User: The target is sulfite reductase subunit gamma from Megalodesulfovibrio gigas.

Target sequence: AVVEFAGSAFEVDEDGFLNAFDDWCPEWVKYAKGSEGIGAGSADHQKIIDFLQDYYKANGIAPMVRILSKVTGFKLKQIYELFPSGPGKGACKMAGLPKPTGCV

Starting minibinder: NSAEEDFEFLFDMVKEVQSGEFDDIPYPFEEFFEMLDEFFSENPKYKKYYKFFKSIIEKRRKKNQ

Predicted complex (target, then binder):
Amino acid sequence: AVVEFAGSAFEVDEDGFLNAFDDWCPEWVKYAKGSEGIGAGSADHQKIIDFLQDYYKANGIAPMVRILSKVTGFKLKQIYELFPSGPGKGACKMAGLPKPTGCV
Amino acid sequence: NSAEEDFEFLFDMVKEVQSGEFDDIPYPFEEFFEMLDEFFSENPKYKKYYKFFKSIIEKRRKKNQ
Repeated sequence: AVVEFAGSAFEVDEDGFLNAFDDWCPEWVKYAKGSEGIGAGSADHQKIIDFLQDYYKANGIAPMVRILSKVTGFKLKQIYELFPSGPGKGACKMAGLPKPTGCV
Repeated sequence: NSAEEDFEFLFDMVKEVQSGEFDDIPYPFEEFFEMLDEFFSENPKYKKYYKFFKSIIEKRRKKNQ
């Protein structure tokens, strides 16, 4: 499917995840924040998004939630407070990563 | 990644589940079970906690159905 937002067009899957990581841009984040119900966001939101992007660039796969939590220092509850849809459907989607699985 | 640190993460998660901190959040339980299965398969020295942690999460999952 195609989503248009702020003059940009994004190809997404049936769950709303970006089809190609390389299509990610700041406008995608603005779109995804609306879907998640997050206003302007915070430095903590950006720290998580930046980590997810860096991890995926280095490894070619999304990190497990345990790894995200461990490296960023945010406990799981804090991650759910920052991203109400959770680390997968919320944070990874916003960072343009594919839907994480239980692997890796 | 210290196994002790990973265990403490899971222990805190299970305590939060037991106290109801995640009752209003959809679909966290599948992620929780995946984290348990992965950790305990990689860290058999902690295996005595596996069934206990899983049972706590399963009880809460059933209450939320």

Expert: Every structure here is predicted, and each verdict on binding comes from scoring those modelled interfaces, not from measurement.

User: The first design combines F9→I and D12→E in the binder's first helix. F9 rests against target R66, S69 and L76, while D12 has no lasting contact. What happens?

Expert: The pair is inferior to the starting design by the score, and the binder can no longer be placed reliably. A smaller, branched isoleucine may cover less of the target than the ring does, but the two substitutions cannot be judged separately.

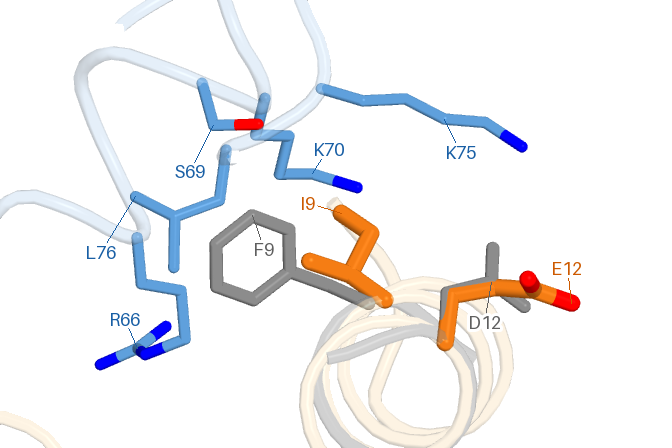
F9→I and D12→E near target R66, S69 and L76, with old side chains gray, new ones orange and target residues blue. Dashes in these pictures mark polar contacts in a single prediction; the description keeps to bonds found in a majority of the models.

User: What about F22→L? This binder loop residue lies against target L76, K77 and Y80.

Expert: It is predicted to destabilize the complex, and the binding position becomes uncertain. Leucine is still hydrophobic, so the ring's size and flat shape probably matter here.

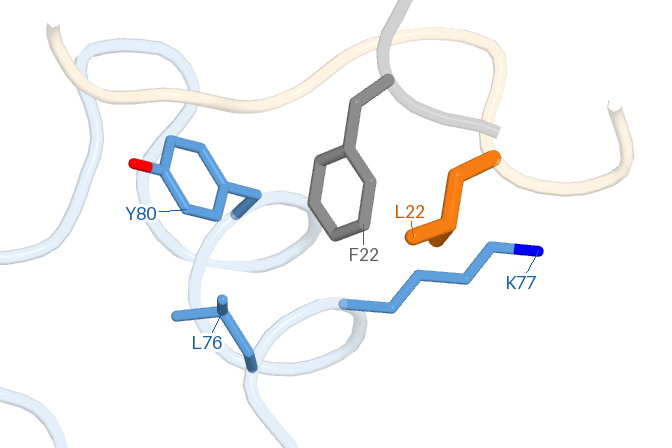
F22→L with target L76, K77 and Y80.

User: How does F9→R fare, replacing the ring beside target R66, S69 and L76?

Expert: It is predicted to be severely damaging. No dependable binding arrangement emerges. Arginine would put a positive charge next to target R66 and the nonpolar L76, probably adding repulsion to the loss of the ring.

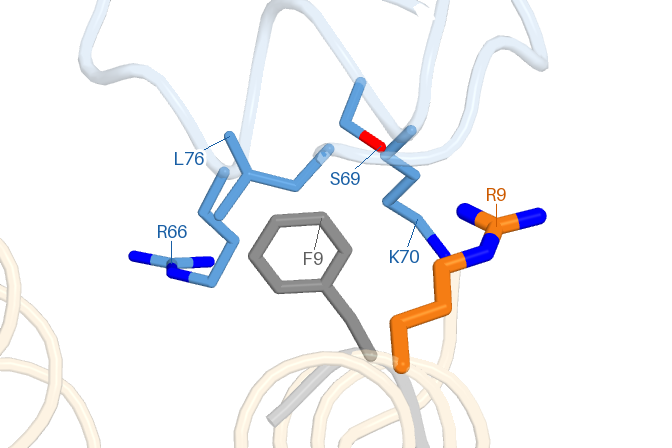
F9→R with target R66, S69 and L76.

User: Binder E21, in the loop, only grazes target K77. What does E21→Q do?

Expert: The score is essentially unchanged. Q21 makes a backbone hydrogen bond with K77, and the negative charge appears dispensable. The starting design remains the current lead.

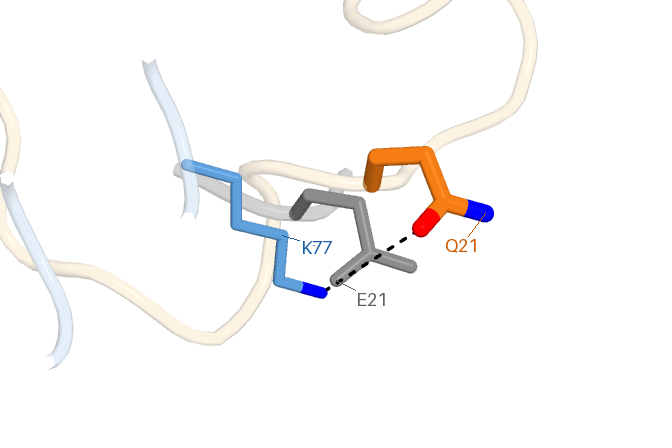
E21→Q with target K77.

User: And I25→L, where the binder loop meets target Y80?

Expert: This is predicted to be tolerated, with no clear gain, so it is not kept. L25 touches both Y80 and K77. The two isomers seem to offer comparable nonpolar surface.

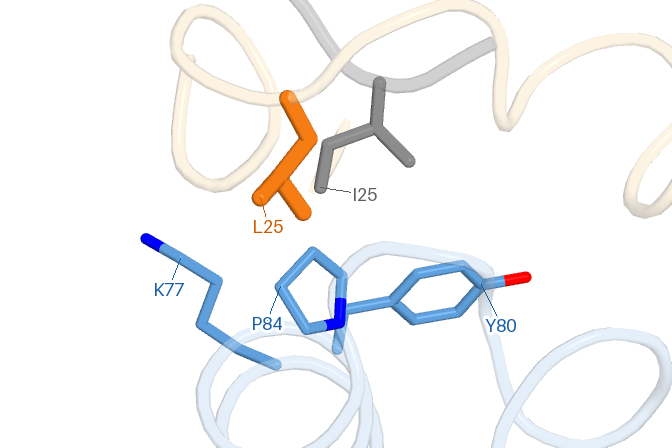
I25→L with target K77, Y80 and P84.

User: Next come F9→L and E38→Y together. F9 contacts target R66, S69 and L76, and E38, in the binder's second helix, forms a salt bridge with R66.

Expert: The combination is inferior by the score, and its placement is unreliable. It removes both a ring and a charge from around R66, so either loss could be responsible.

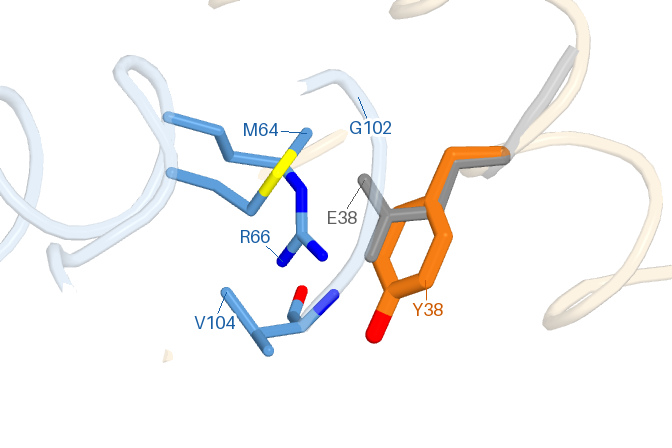
E38→Y with target M64, R66, G102 and V104.

User: What of E16→W, at a first-helix position with no consistent target contact?

Expert: The prediction is that it destabilizes the complex, leaving the binding geometry unresolved. There is no lost contact to explain this, though a bulky indole might crowd the neighboring interface.

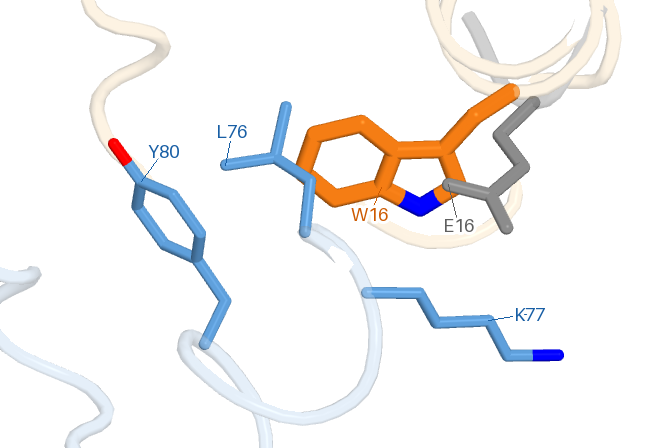
E16→W with target L76, K77 and Y80.

User: Suppose F9→L is made alone, at the same contact with target R66, S69 and L76?

Expert: It is predicted to be damaging, with no well-defined placement. Hydrophobicity alone seems insufficient: a flat ring can probably lie along the arginine side chain and reach L76 in a way leucine cannot.

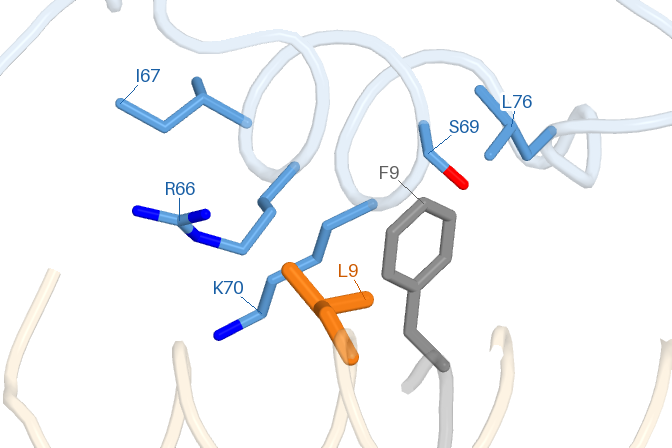
F9→L with target R66, S69 and L76.

User: Another design pairs F9→A with E34→K. F9 has those same partners, and E34, in the second helix, sits against target G102.

Expert: By the score it is inferior, and where it binds is unclear. Alanine removes the ring, which fits the other results at position 9, but the charge reversal at 34 may also contribute.

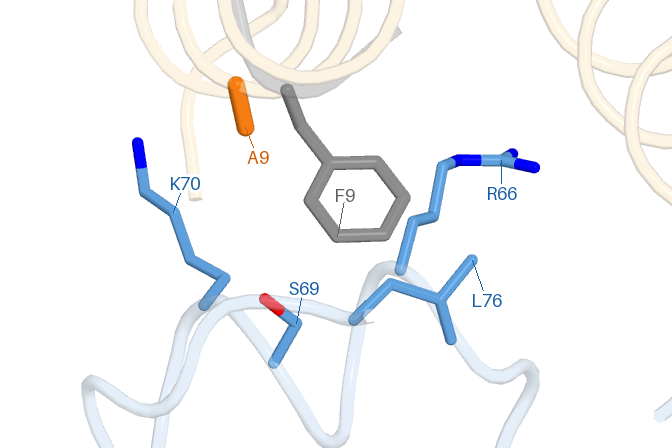
F9→A with target R66, S69 and L76.

User: How does E38→Y do by itself, exchanging the salt bridge to target R66 for a ring?

Expert: It is predicted to stabilize the complex and becomes the current lead. Y38 lies against target M64 and G102, and binder E30 gains a salt bridge with target K89. Covering this loop surface may be worth more than the old charge pair, especially as binder D6 also pairs with R66 in the starting design. The earlier setback with F9→L therefore probably comes from the leucine.

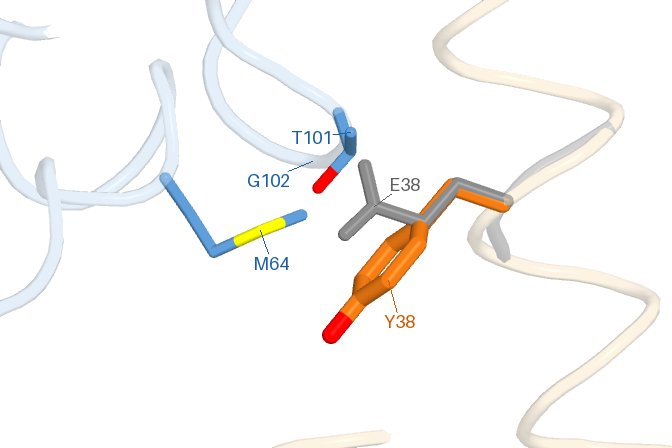
E38→Y with target M64, T101 and G102.

User: On that lead, what about E5→Q, D24→Y and P28→F? Binder E5 leans on target R66 and forms a salt bridge with it, D24 in the loop pairs with target K77, and P28 in the second helix touches target Y80.

Expert: This design is far inferior by the score, and no trustworthy arrangement is found. Two salt bridges are given up while a large ring replaces a compact, rigid proline. Any of these could hurt.

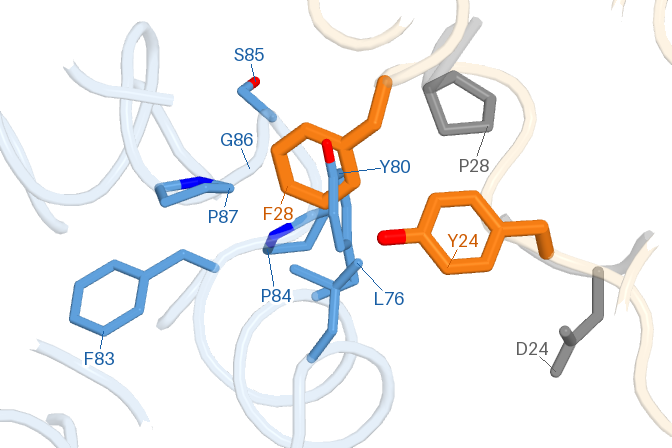
D24→Y and P28→F with target L76, Y80 and P84.

User: Binder E30 has that salt bridge to target K89. What follows from E30→S?

Expert: It is predicted to be tolerated, scoring about level with the current lead, which stays. S30 has no persistent target contact. The bridge seems to add little, perhaps because water competes for exposed charges.

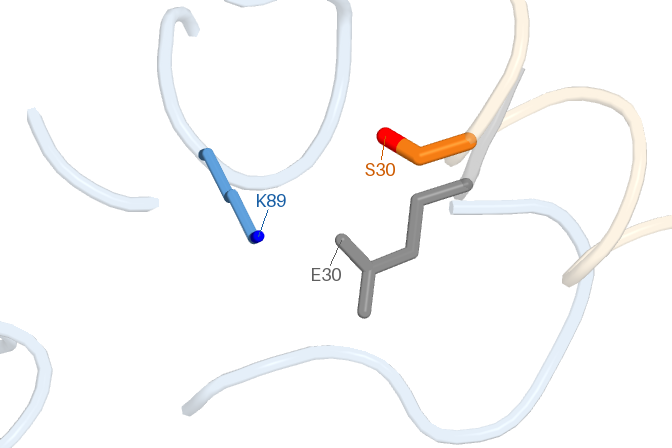
E30→S with target K89.

User: Now consider D24→H, E31→D and F53→W. Binder D24 pairs with target K77. E31, in the second helix, hydrogen-bonds to target Y80 and the G88 backbone and touches V104. F53, in the third helix, has no regular target contact.

Expert: The trio is predicted to be advantageous and is the new current lead. H24 rests against target K77 and E81 and hydrogen-bonds to E81. D31 keeps the Y80 hydrogen bond, nestles against that ring and forms a salt bridge with K89. W53 stays off the interface.

Elsewhere, binder I25 trades target K77 for E81, and binder P26 reaches target P84. The E30 salt bridge and a backbone hydrogen bond from binder E21 to K77 disappear. Histidine offers both a flat face and hydrogen bonding, and the shorter acid may fit more closely by Y80, but no single substitution can take the credit.

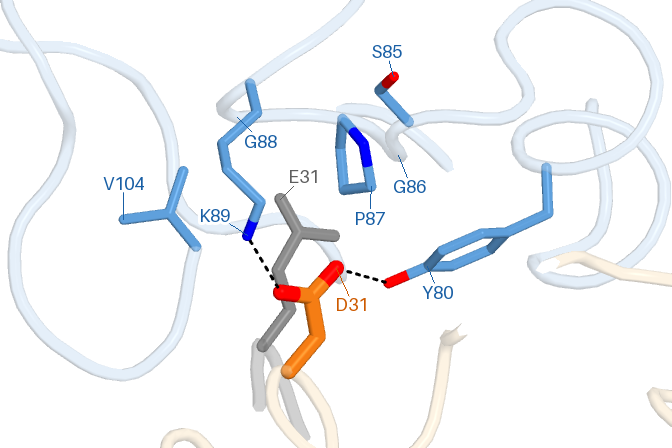
E31→D with target Y80, G88, K89 and V104.

User: What about E42→R in the binder's second helix with I57→V in its third? Neither old residue keeps contact with the target.

Expert: The design is superior by the score, so both substitutions are carried into the current lead. Neither new residue engages the target, and the contacts do not explain the gain. An effect on the binder's own charge balance or helix packing is possible.

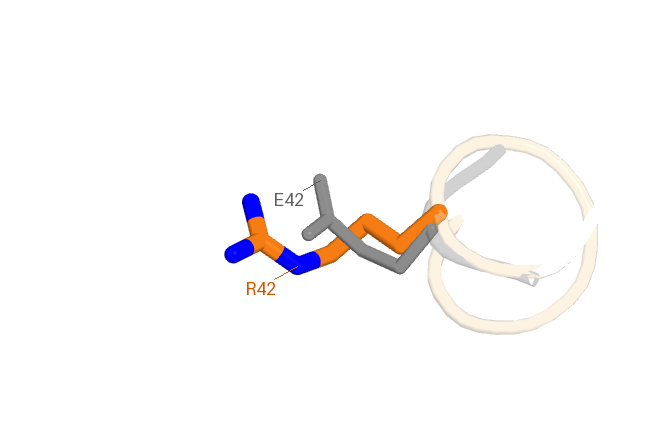
E42→R, with no target residue near enough to be drawn.

User: How do F9→D, I25→V and P26→M fare? Binder F9 now touches target V65, R66 and L76, I25 touches Y80 and E81, and P26 touches P84.

Expert: They are predicted to destabilize the complex greatly, and the binder has no settled position. Aspartate might pair with R66, but it would put a charge against the nonpolar V65 and L76. The two loop substitutions may add to the harm.

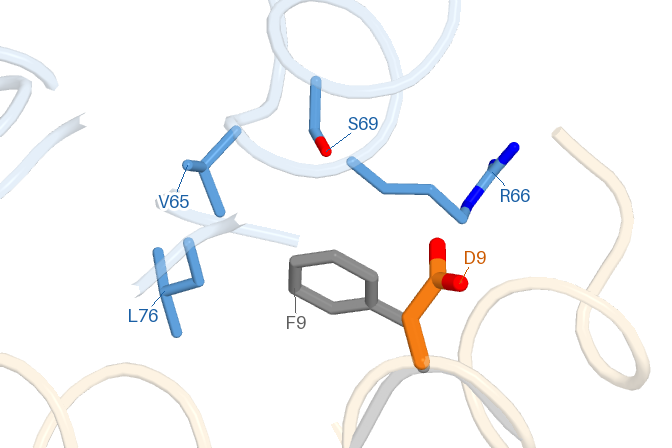
F9→D with target V65, R66 and L76.

User: And I25→V with P28→Y? Binder I25 lies against target Y80 and E81, and P28 against Y80.

Expert: The predicted damage is large. Both new residues still touch Y80, but position 25 loses E81 and binder P26 loses target P84. A shorter side chain at 25 or a bulkier one at 28 may shift the loop away, though their effects are not separated.

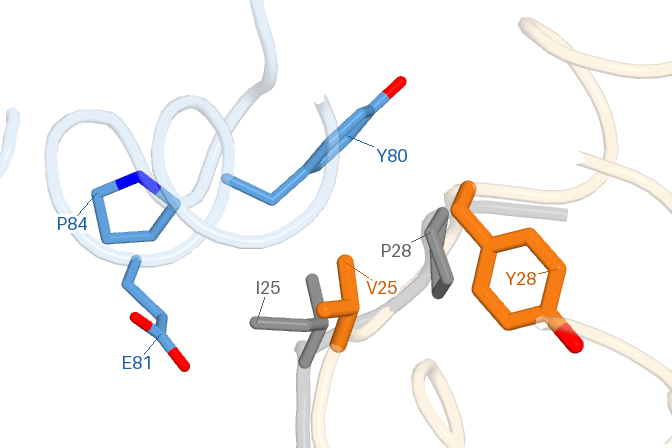
I25→V and P28→Y with target Y80, E81 and P84.

User: What does D6→G do? This residue in the binder's first helix forms a salt bridge with target R66.

Expert: It comes out inferior by the score and is not kept. G6 only brushes R66. Losing the charge pair is a likely cause, and glycine's flexibility may also weaken the helix.

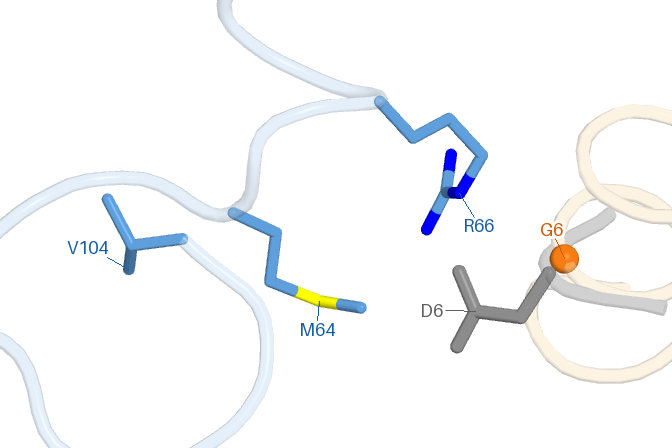
D6→G with target M64, R66 and V104.

User: Which design is best overall?

Expert: It is the current lead, carrying D24→H, E31→D, E38→Y, E42→R, F53→W and I57→V. It is far superior to the start by the score, and its interface is predicted with confidence.

Its sequence: NSAEEDFEFLFDMVKEVQSGEFDHIPYPFEDFFEMLDYFFSRNPKYKKYYKFWKSIVEKRRKKNQ

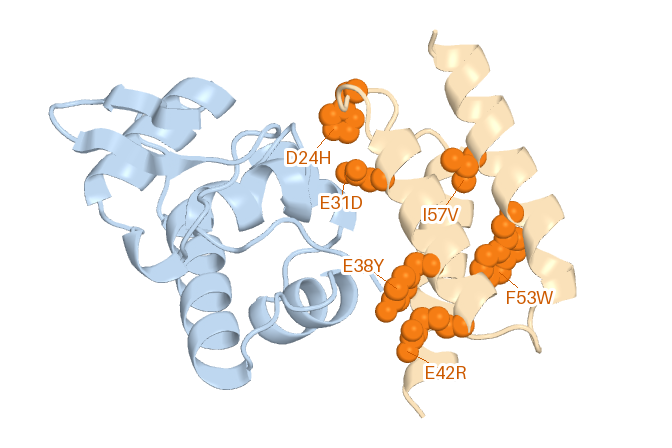
The whole final complex, with the target pale blue, the binder pale orange and side chains that differ from the start as orange spheres.

User: What does this target want from a binder?

Expert: The predictions favor a hydrophobic center with polar contacts around it. Binder F9, M13, F22 and F32 gather around target L76, with F9 also reaching V65 and R66, and M35 covering V65 and V104. Phenylalanine is preferred at 9 and 22, where even leucine is predicted to be damaging. Positions 13, 32 and 35 are untested.

Around target Y80, the predictions favor isoleucine or leucine at binder position 25, with prolines retained at 26 and 28. Binder H24 and D31 supply polar contacts to target E81, Y80 and K89, although their support comes only from a combined design. Tyrosine at 38, against target G102, is predicted to be advantageous on its own.

Acids at binder positions 5 and 6 pair with target R66, and the evidence is clearer for D6. The charges at 21 and 30 appear optional.

The predictions argue against replacing either tested interface phenylalanine, especially with a charge at 9, and against glycine at 6 or tryptophan at 16. Large rings at 28 and valine at 25 also look risky, though each appears only alongside other substitutions.